# Shaping a minibinder for a Neolewinella DUF4136 protein

The target is a DUF4136 domain-containing protein from Neolewinella.

Target sequence: MLKYLPLLLIFTLFSACEGNTAARKAARGENFVSDPDHLYFKNIRARHYAGEEVAQRATIFRHDALFISDANLRPVLIDNWLQDRAIIRFELAKTDSEWQLQSVVEGEGSDVELSVPPTNEELNVLRELLLGKGDLLLVLPGDTLSAFPEASGRQAAREVLNDYLRMVGFEG

Starting binder: NEEEEEELEFLIIFLEIFLAIHKYLEKYLEKMAEELEEKEEPDEEEEEILYPAFHFYYRLDIVIKILIIIIKEEEENQ

Predicted structure:
Amino acid sequence: MLKYLPLLLIFTLFSACEGNTAARKAARGENFVSDPDHLYFKNIRARHYAGEEVAQRATIFRHDALFISDANLRPVLIDNWLQDRAIIRFELAKTDSEWQLQSVVEGEGSDVELSVPPTNEELNVLRELLLGKGDLLLVLPGDTLSAFPEASGRQAAREVLNDYLRMVGFEG
Amino acid sequence: NEEEEEELEFLIIFLEIFLAIHKYLEKYLEKMAEELEEKEEPDEEEEEILYPAFHFYYRLDIVIKILIIIIKEEEENQ
Repeated sequence: MLKYLPLLLIFTLFSACEGNTAARKAARGENFVSDPDHLYFKNIRARHYAGEEVAQRATIFRHDALFISDANLRPVLIDNWLQDRAIIRFELAKTDSEWQLQSVVEGEGSDVELSVPPTNEELNVLRELLLGKGDLLLVLPGDTLSAFPEASGRQAAREVLNDYLRMVGFEG
Repeated sequence: NEEEEEELEFLIIFLEIFLAIHKYLEKYLEKMAEELEEKEEPDEEEEEILYPAFHFYYRLDIVIKILIIIIKEEEENQ
């Protein structure tokens, strides 16, 4: 009995298949952060962010390159490490108003769906749009702006979404 | 008895191997994180390789903890 245990442990180490990933997400929610995903973010990716501690033991991460850029829409990563949860919130650079994001593909604009908080699938769609070259327009009362006028801000926003989706274990 | 002692010795040998790998990987991951911090430009390919390495490190840590518990339980039963 004990002599087969190291073989079982070795198979556990090299298993690439996590067959109950969907079940774990259903039980814990889409925004659950596993320990290894949190460690990766904290040790490898967090250096690209300015962290702000919140009194209830969460950290608000703002991407340094995004903040320096002329981006008019800023995704912000909120890490509630006390509860093993994370969320994305969107901030407007200079105002506090209603807004709608639109993508322009082949000359046609369409609304980009973003719930509050956004779903992982909505964020994945946005991540793909940020990777592409289509325009992303921020529609405000009485004005329409480019959401990410500079390539550096667009790349930084994509990195925030990618870091978040990894943190919550989304494999789009 | 002798068979139980041989099994315990095998478990201890595996534990020592896993601890050695764990310590090497821990140092490697710390070194890579420091090297990435010293770079002014992000190296996405190096960061991408480190993602599965952190997952392997986490799984190895779990396996080591389980093995320690099993060895302690076996020693108490002798």

Every structure and outcome here is a computed prediction, with nothing measured in the lab.

## The binder's loop and flanking helices

Round 1 makes the binder substitutions P42K and L50I, and predicted affinity falls relative to the start. Beforehand, P42 in the loop rests against target H48, and L50 in helix 2 against target I44. The variant cannot be placed reliably on the target, so its contacts offer no explanation. The starting binder remains the working design.

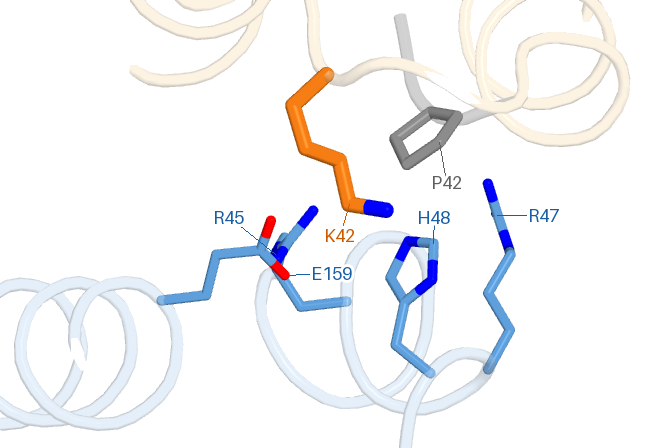
P42K, with the old side chain in gray, the new one in orange, and target R45, R47, H48 and E159 in blue. Dashes in these pictures mark polar contacts in a single prediction; the text goes by what most predictions agree on, which may be fewer bonds.

In round 2, the F14V and P42E variant loses predicted affinity. F14, in helix 1, lies against target P6, which the much smaller valine may struggle to reach. The new binding arrangement is uncertain, however, and the charge added to the loop could equally be responsible.

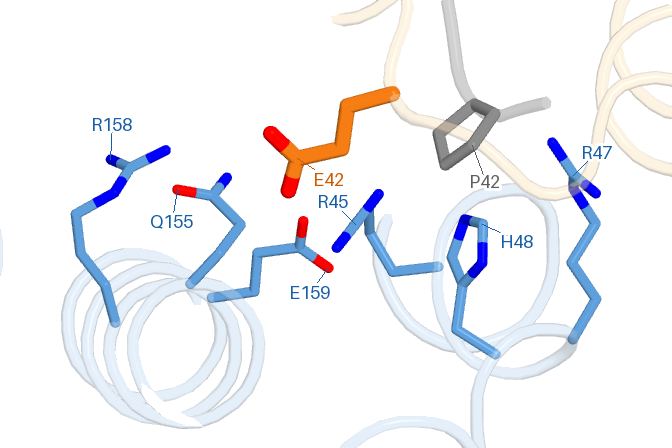
P42E laid onto the earlier design's pose, near target R45, H48, R158 and E159.

Introducing F14L and I70Y in round 3 lowers the modelled affinity. Leucine removes the aromatic ring facing target P6, while tyrosine puts a larger, partly polar group where I70 meets target L5. Either could disturb these nonpolar contacts, but no dependable structure emerges to show it.

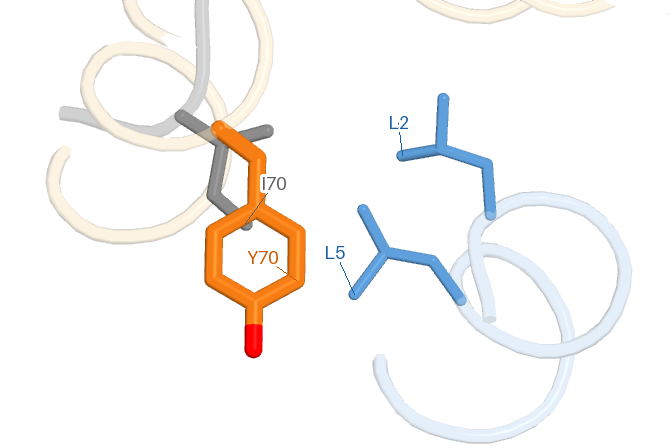
I70Y beside target L2 and L5.

## Along helix 2 and the end of helix 1

Carrying H55Q and E75L in round 4, the binder is expected to attach less firmly. H55 touches target P36 and hydrogen-bonds to target D37, whereas E75 has no lasting target contact. It is tempting to blame the interface residue, but a paired change with an unresolved binding mode cannot establish that.

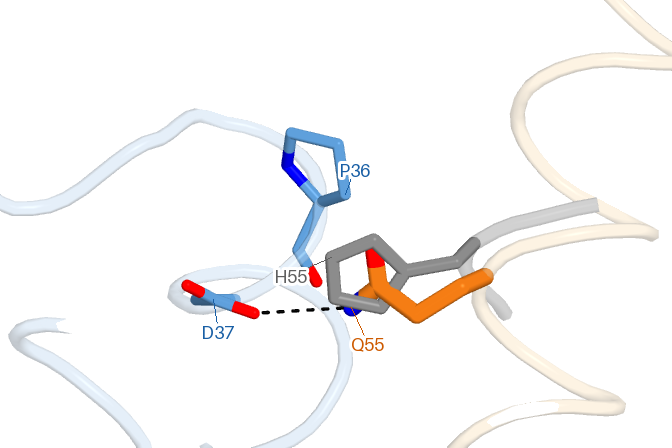
H55Q beside target P36 and D37.

Round 5 brings R59I and V63E, which make predicted binding worse. R59 hydrogen-bonds to the backbone of target L13, and V63 nestles against target L9 and L13. An isoleucine side chain cannot donate a hydrogen bond, and burying glutamate among leucines is usually costly. Both explanations are inferences, since the variant's placement is unclear.

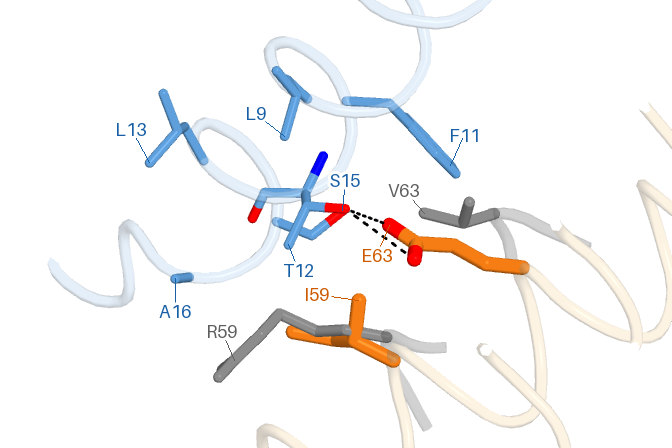
V63E and R59I near target L9, T12, L13 and S15.

Computed affinity following L36M and E47Q in round 6 decreases. L36 touches target I44 and makes a backbone hydrogen bond with target R47. E47 contacts target Y40 and I44 and forms salt bridges with target R45 and R47. Neutral glutamine would forfeit that charge pairing, a plausible cost, though the new contacts cannot be read with confidence.

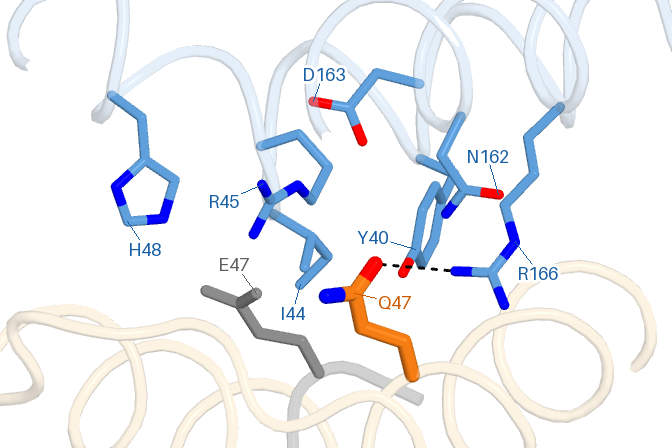
E47Q among target Y40, I44, R45 and R166.

The L36I and Y58F variant of round 7 is predicted to lose affinity. Isoleucine moves a branch closer to the backbone opposite target I44, and phenylalanine removes the hydroxyl from a ring lying on target D35 and P36. These changes look conservative, yet they yield no trustworthy complex, and the cause stays open.

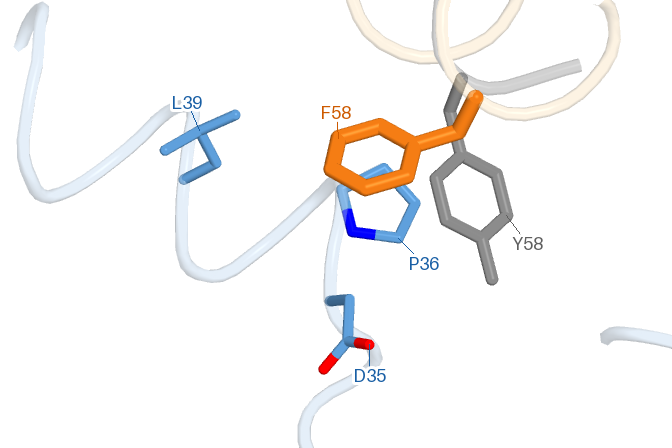
Y58F beside target D35, P36 and L39.

Introducing L11M and L50M in round 8 leaves predicted affinity about the same. M11 inherits leucine's contact with target P6, while M50 keeps target I44 and also reaches target Y40. Flexible, nonpolar methionine seems an adequate stand-in, but the extra contact brings no evident benefit. The working design is still the starting binder.

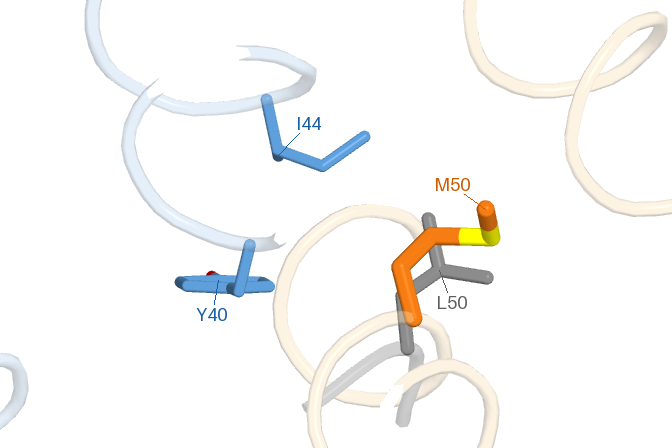
L50M beside target Y40 and I44.

## Around the target's charged residues

Carrying P42Y and H55Q in round 9, the binder is expected to attach more firmly. Where proline touched target H48, Y42 lies against target R45 and E159 and hydrogen-bonds to target N162. Q55 preserves histidine's contacts with target P36 and D37. Nearby, binder L36 and E47 lose touch with target I44.

The tyrosine is the likelier contributor, since its ring and hydroxyl can engage both the stems and the polar tips of long side chains, but it is not tested alone. The result also shows that H55Q, seen in round 4, can be accommodated. Both substitutions enter the working design.

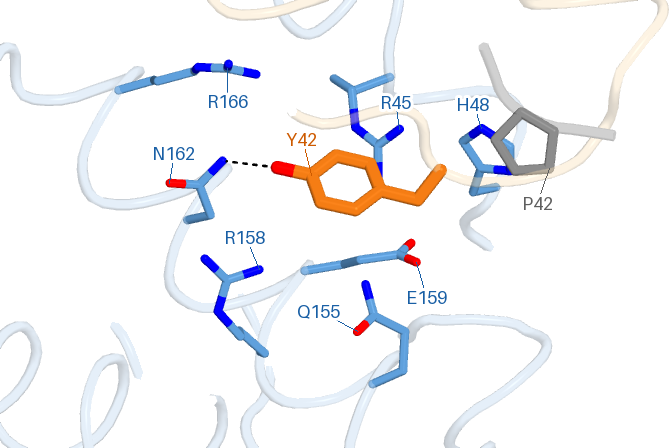
P42Y among target R45, H48, E159 and N162.

In round 10, E47D and E48T make the modelled binding worse. In the working design, E47 hydrogen-bonds to target Y40 and pairs with target R45 and R166, while sitting near the like-charged target D163. The shorter D47 retains only the bridge to R166. Binder position 48 makes no steady target contact before or after, so the visible losses at these two sites are at 47, although that does not prove their importance.

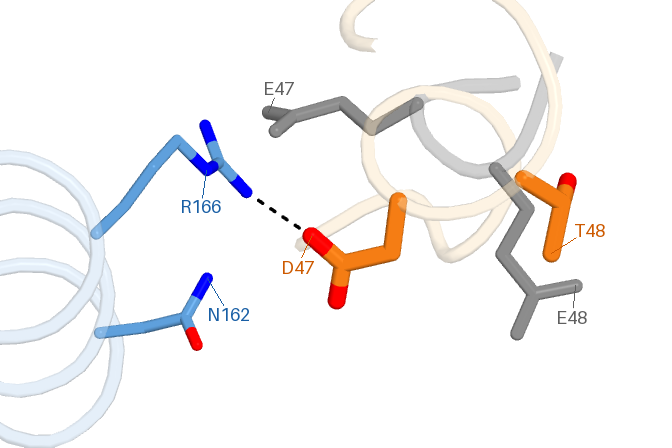
E47D and E48T near target N162 and R166, with the old binder laid onto the new pose.

Predicted affinity following E7H and Q55F in round 11 drops sharply. E7 had touched target L2 and K3, and Q55 had contacted target P36 and hydrogen-bonded to D37. Histidine removes a negative charge near a lysine, and phenylalanine offers an aspartate no hydrogen-bond donor. Either might hurt, and the variant finds no convincing position on the target.

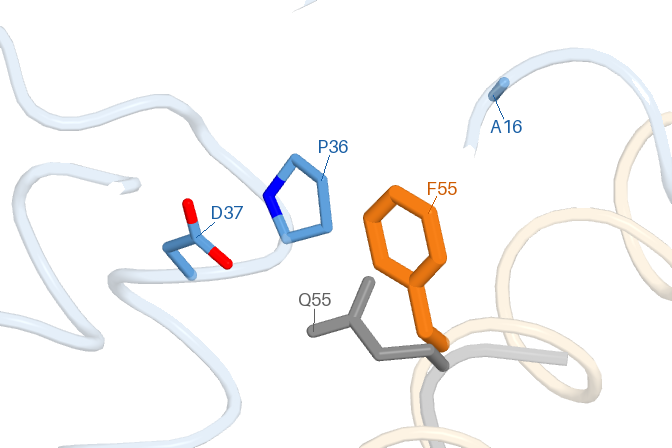
Q55F near target A16, P36 and D37.

The E47D variant of round 12 roughly keeps its predicted affinity. D47 holds on to target Y40 and R166 but loses the bridge to target R45, and binder Y42 loses its hydrogen bond to target N162. Moving away from the negative target D163 may compensate.

This suggests that the loss in round 10 involves E48T, alone or together with E47D. Threonine's poorer fit in helices is one possible reason. The working design keeps E47.

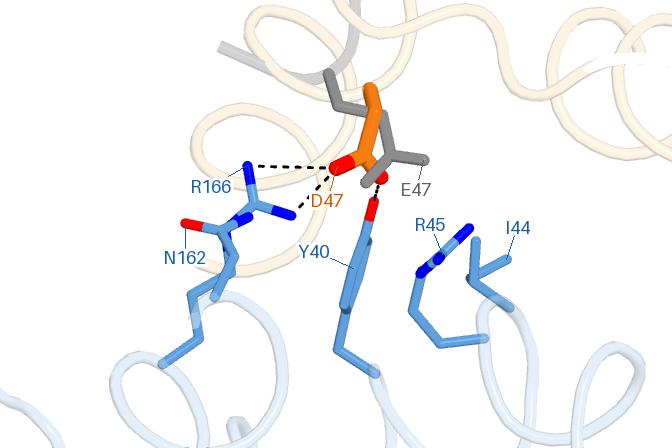
E47D among target Y40, R45, N162 and R166.

## Helix 1 and the target's L39 to H48 stretch

Introducing I13E and E37Y in round 13 greatly raises computed affinity. Position 13 has no persistent target contact in either form. E37 touched target R47, and Y37 spans both R47 and H48. Elsewhere, binder E30 gains a salt bridge to target R47, A33 meets target I44, and Y42 reaches target Q155, while some contacts lapse, including that of Q55 with target P36.

A broad ring plausibly suits the flat faces of arginine and histidine, though I13E could help indirectly. Both substitutions are carried forward.

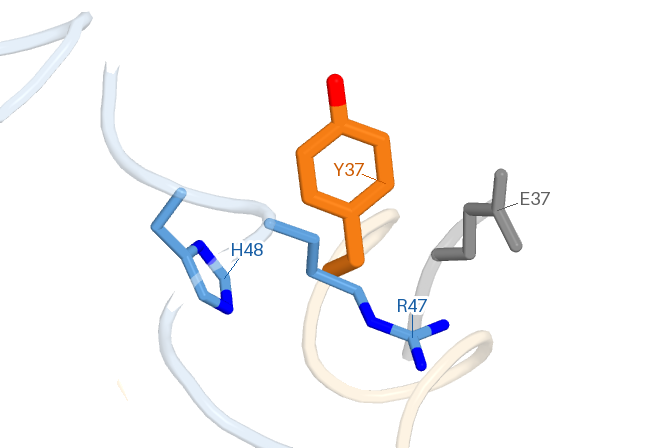
E37Y beside target R47 and H48.

Carrying F14W and A33L in round 14, the binder is expected to attach far less firmly. Each larger residue keeps its partners: target P6 and I10 for position 14, and target I44 for position 33. Although new contacts appear elsewhere, binder E30 loses its bridge to target R47, Y37 leaves target H48, and Y42 leaves target Q155. Added bulk at either site may shift the binder enough to undo these recent gains. Neither substitution is kept.

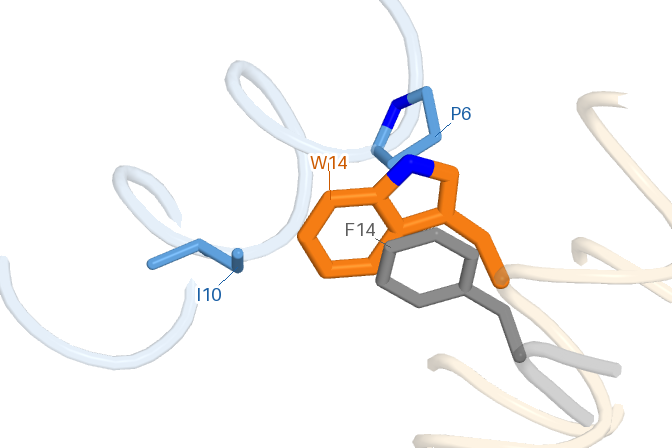
F14W beside target P6 and I10.

In round 15, F54H makes predicted binding far better. F54 sat against target L39, Y40, N43 and I44. H54 stays against L39 and Y40, gives up I44, and forms a hydrogen bond with N43, while binder Q55 regains target P36. This substitution comes alone, so it earns the credit. Histidine probably suits this partly polar patch because it retains a flat ring while giving the asparagine a bonding partner. It joins the working design.

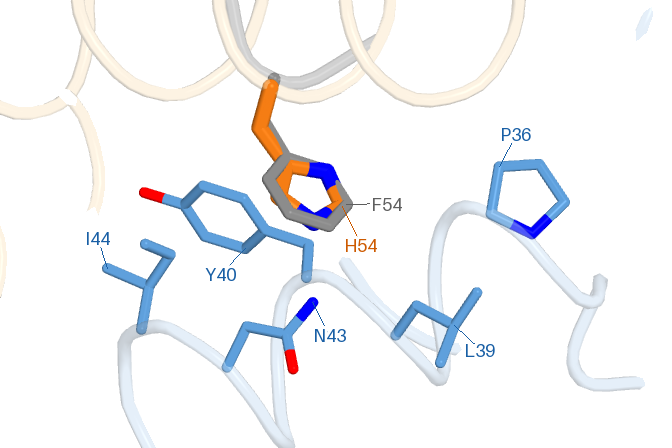
F54H among target L39, Y40, N43 and I44.

## The whole interface

The best design overall carries I13E, E37Y, P42Y, F54H and H55Q. It is predicted to bind far better than the start, with a confidently modelled interface.

Final binder: NEEEEEELEFLIEFLEIFLAIHKYLEKYLEKMAEELYEKEEYDEEEEEILYPAHQFYYRLDIVIKILIIIIKEEEENQ

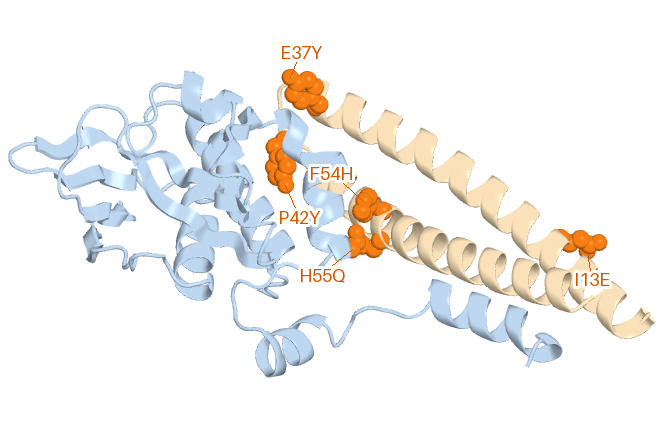
The final complex, with the target in pale blue, the binder in pale orange and side chains that differ from the start as orange spheres.

Against the target's hydrophobic helix from L5 to F14, the predictions favor a nonpolar surface, supplied by binder F10, F14, F18, F56, L60, V63, L67 and I70, with R59 bonding to the target backbone. Around target D35 to N43, they favor side chains that combine packing with polarity: binder Y51, Q55, Y58 and, on the clearest evidence, H54. Binder A33 and L50 cover target I44.

Near the target's arginines, the favored design has tyrosines at 37 and 42 and glutamates at 30, 44 and 47, with aspartate tolerated at 47.

The predictions argue against resizing binder F14, enlarging A33, charging positions 42 or 63, neutralizing 47, placing threonine at 48, or removing hydrogen-bond donors at 55 and 59. Each of these cautions rests on paired substitutions and remains tentative.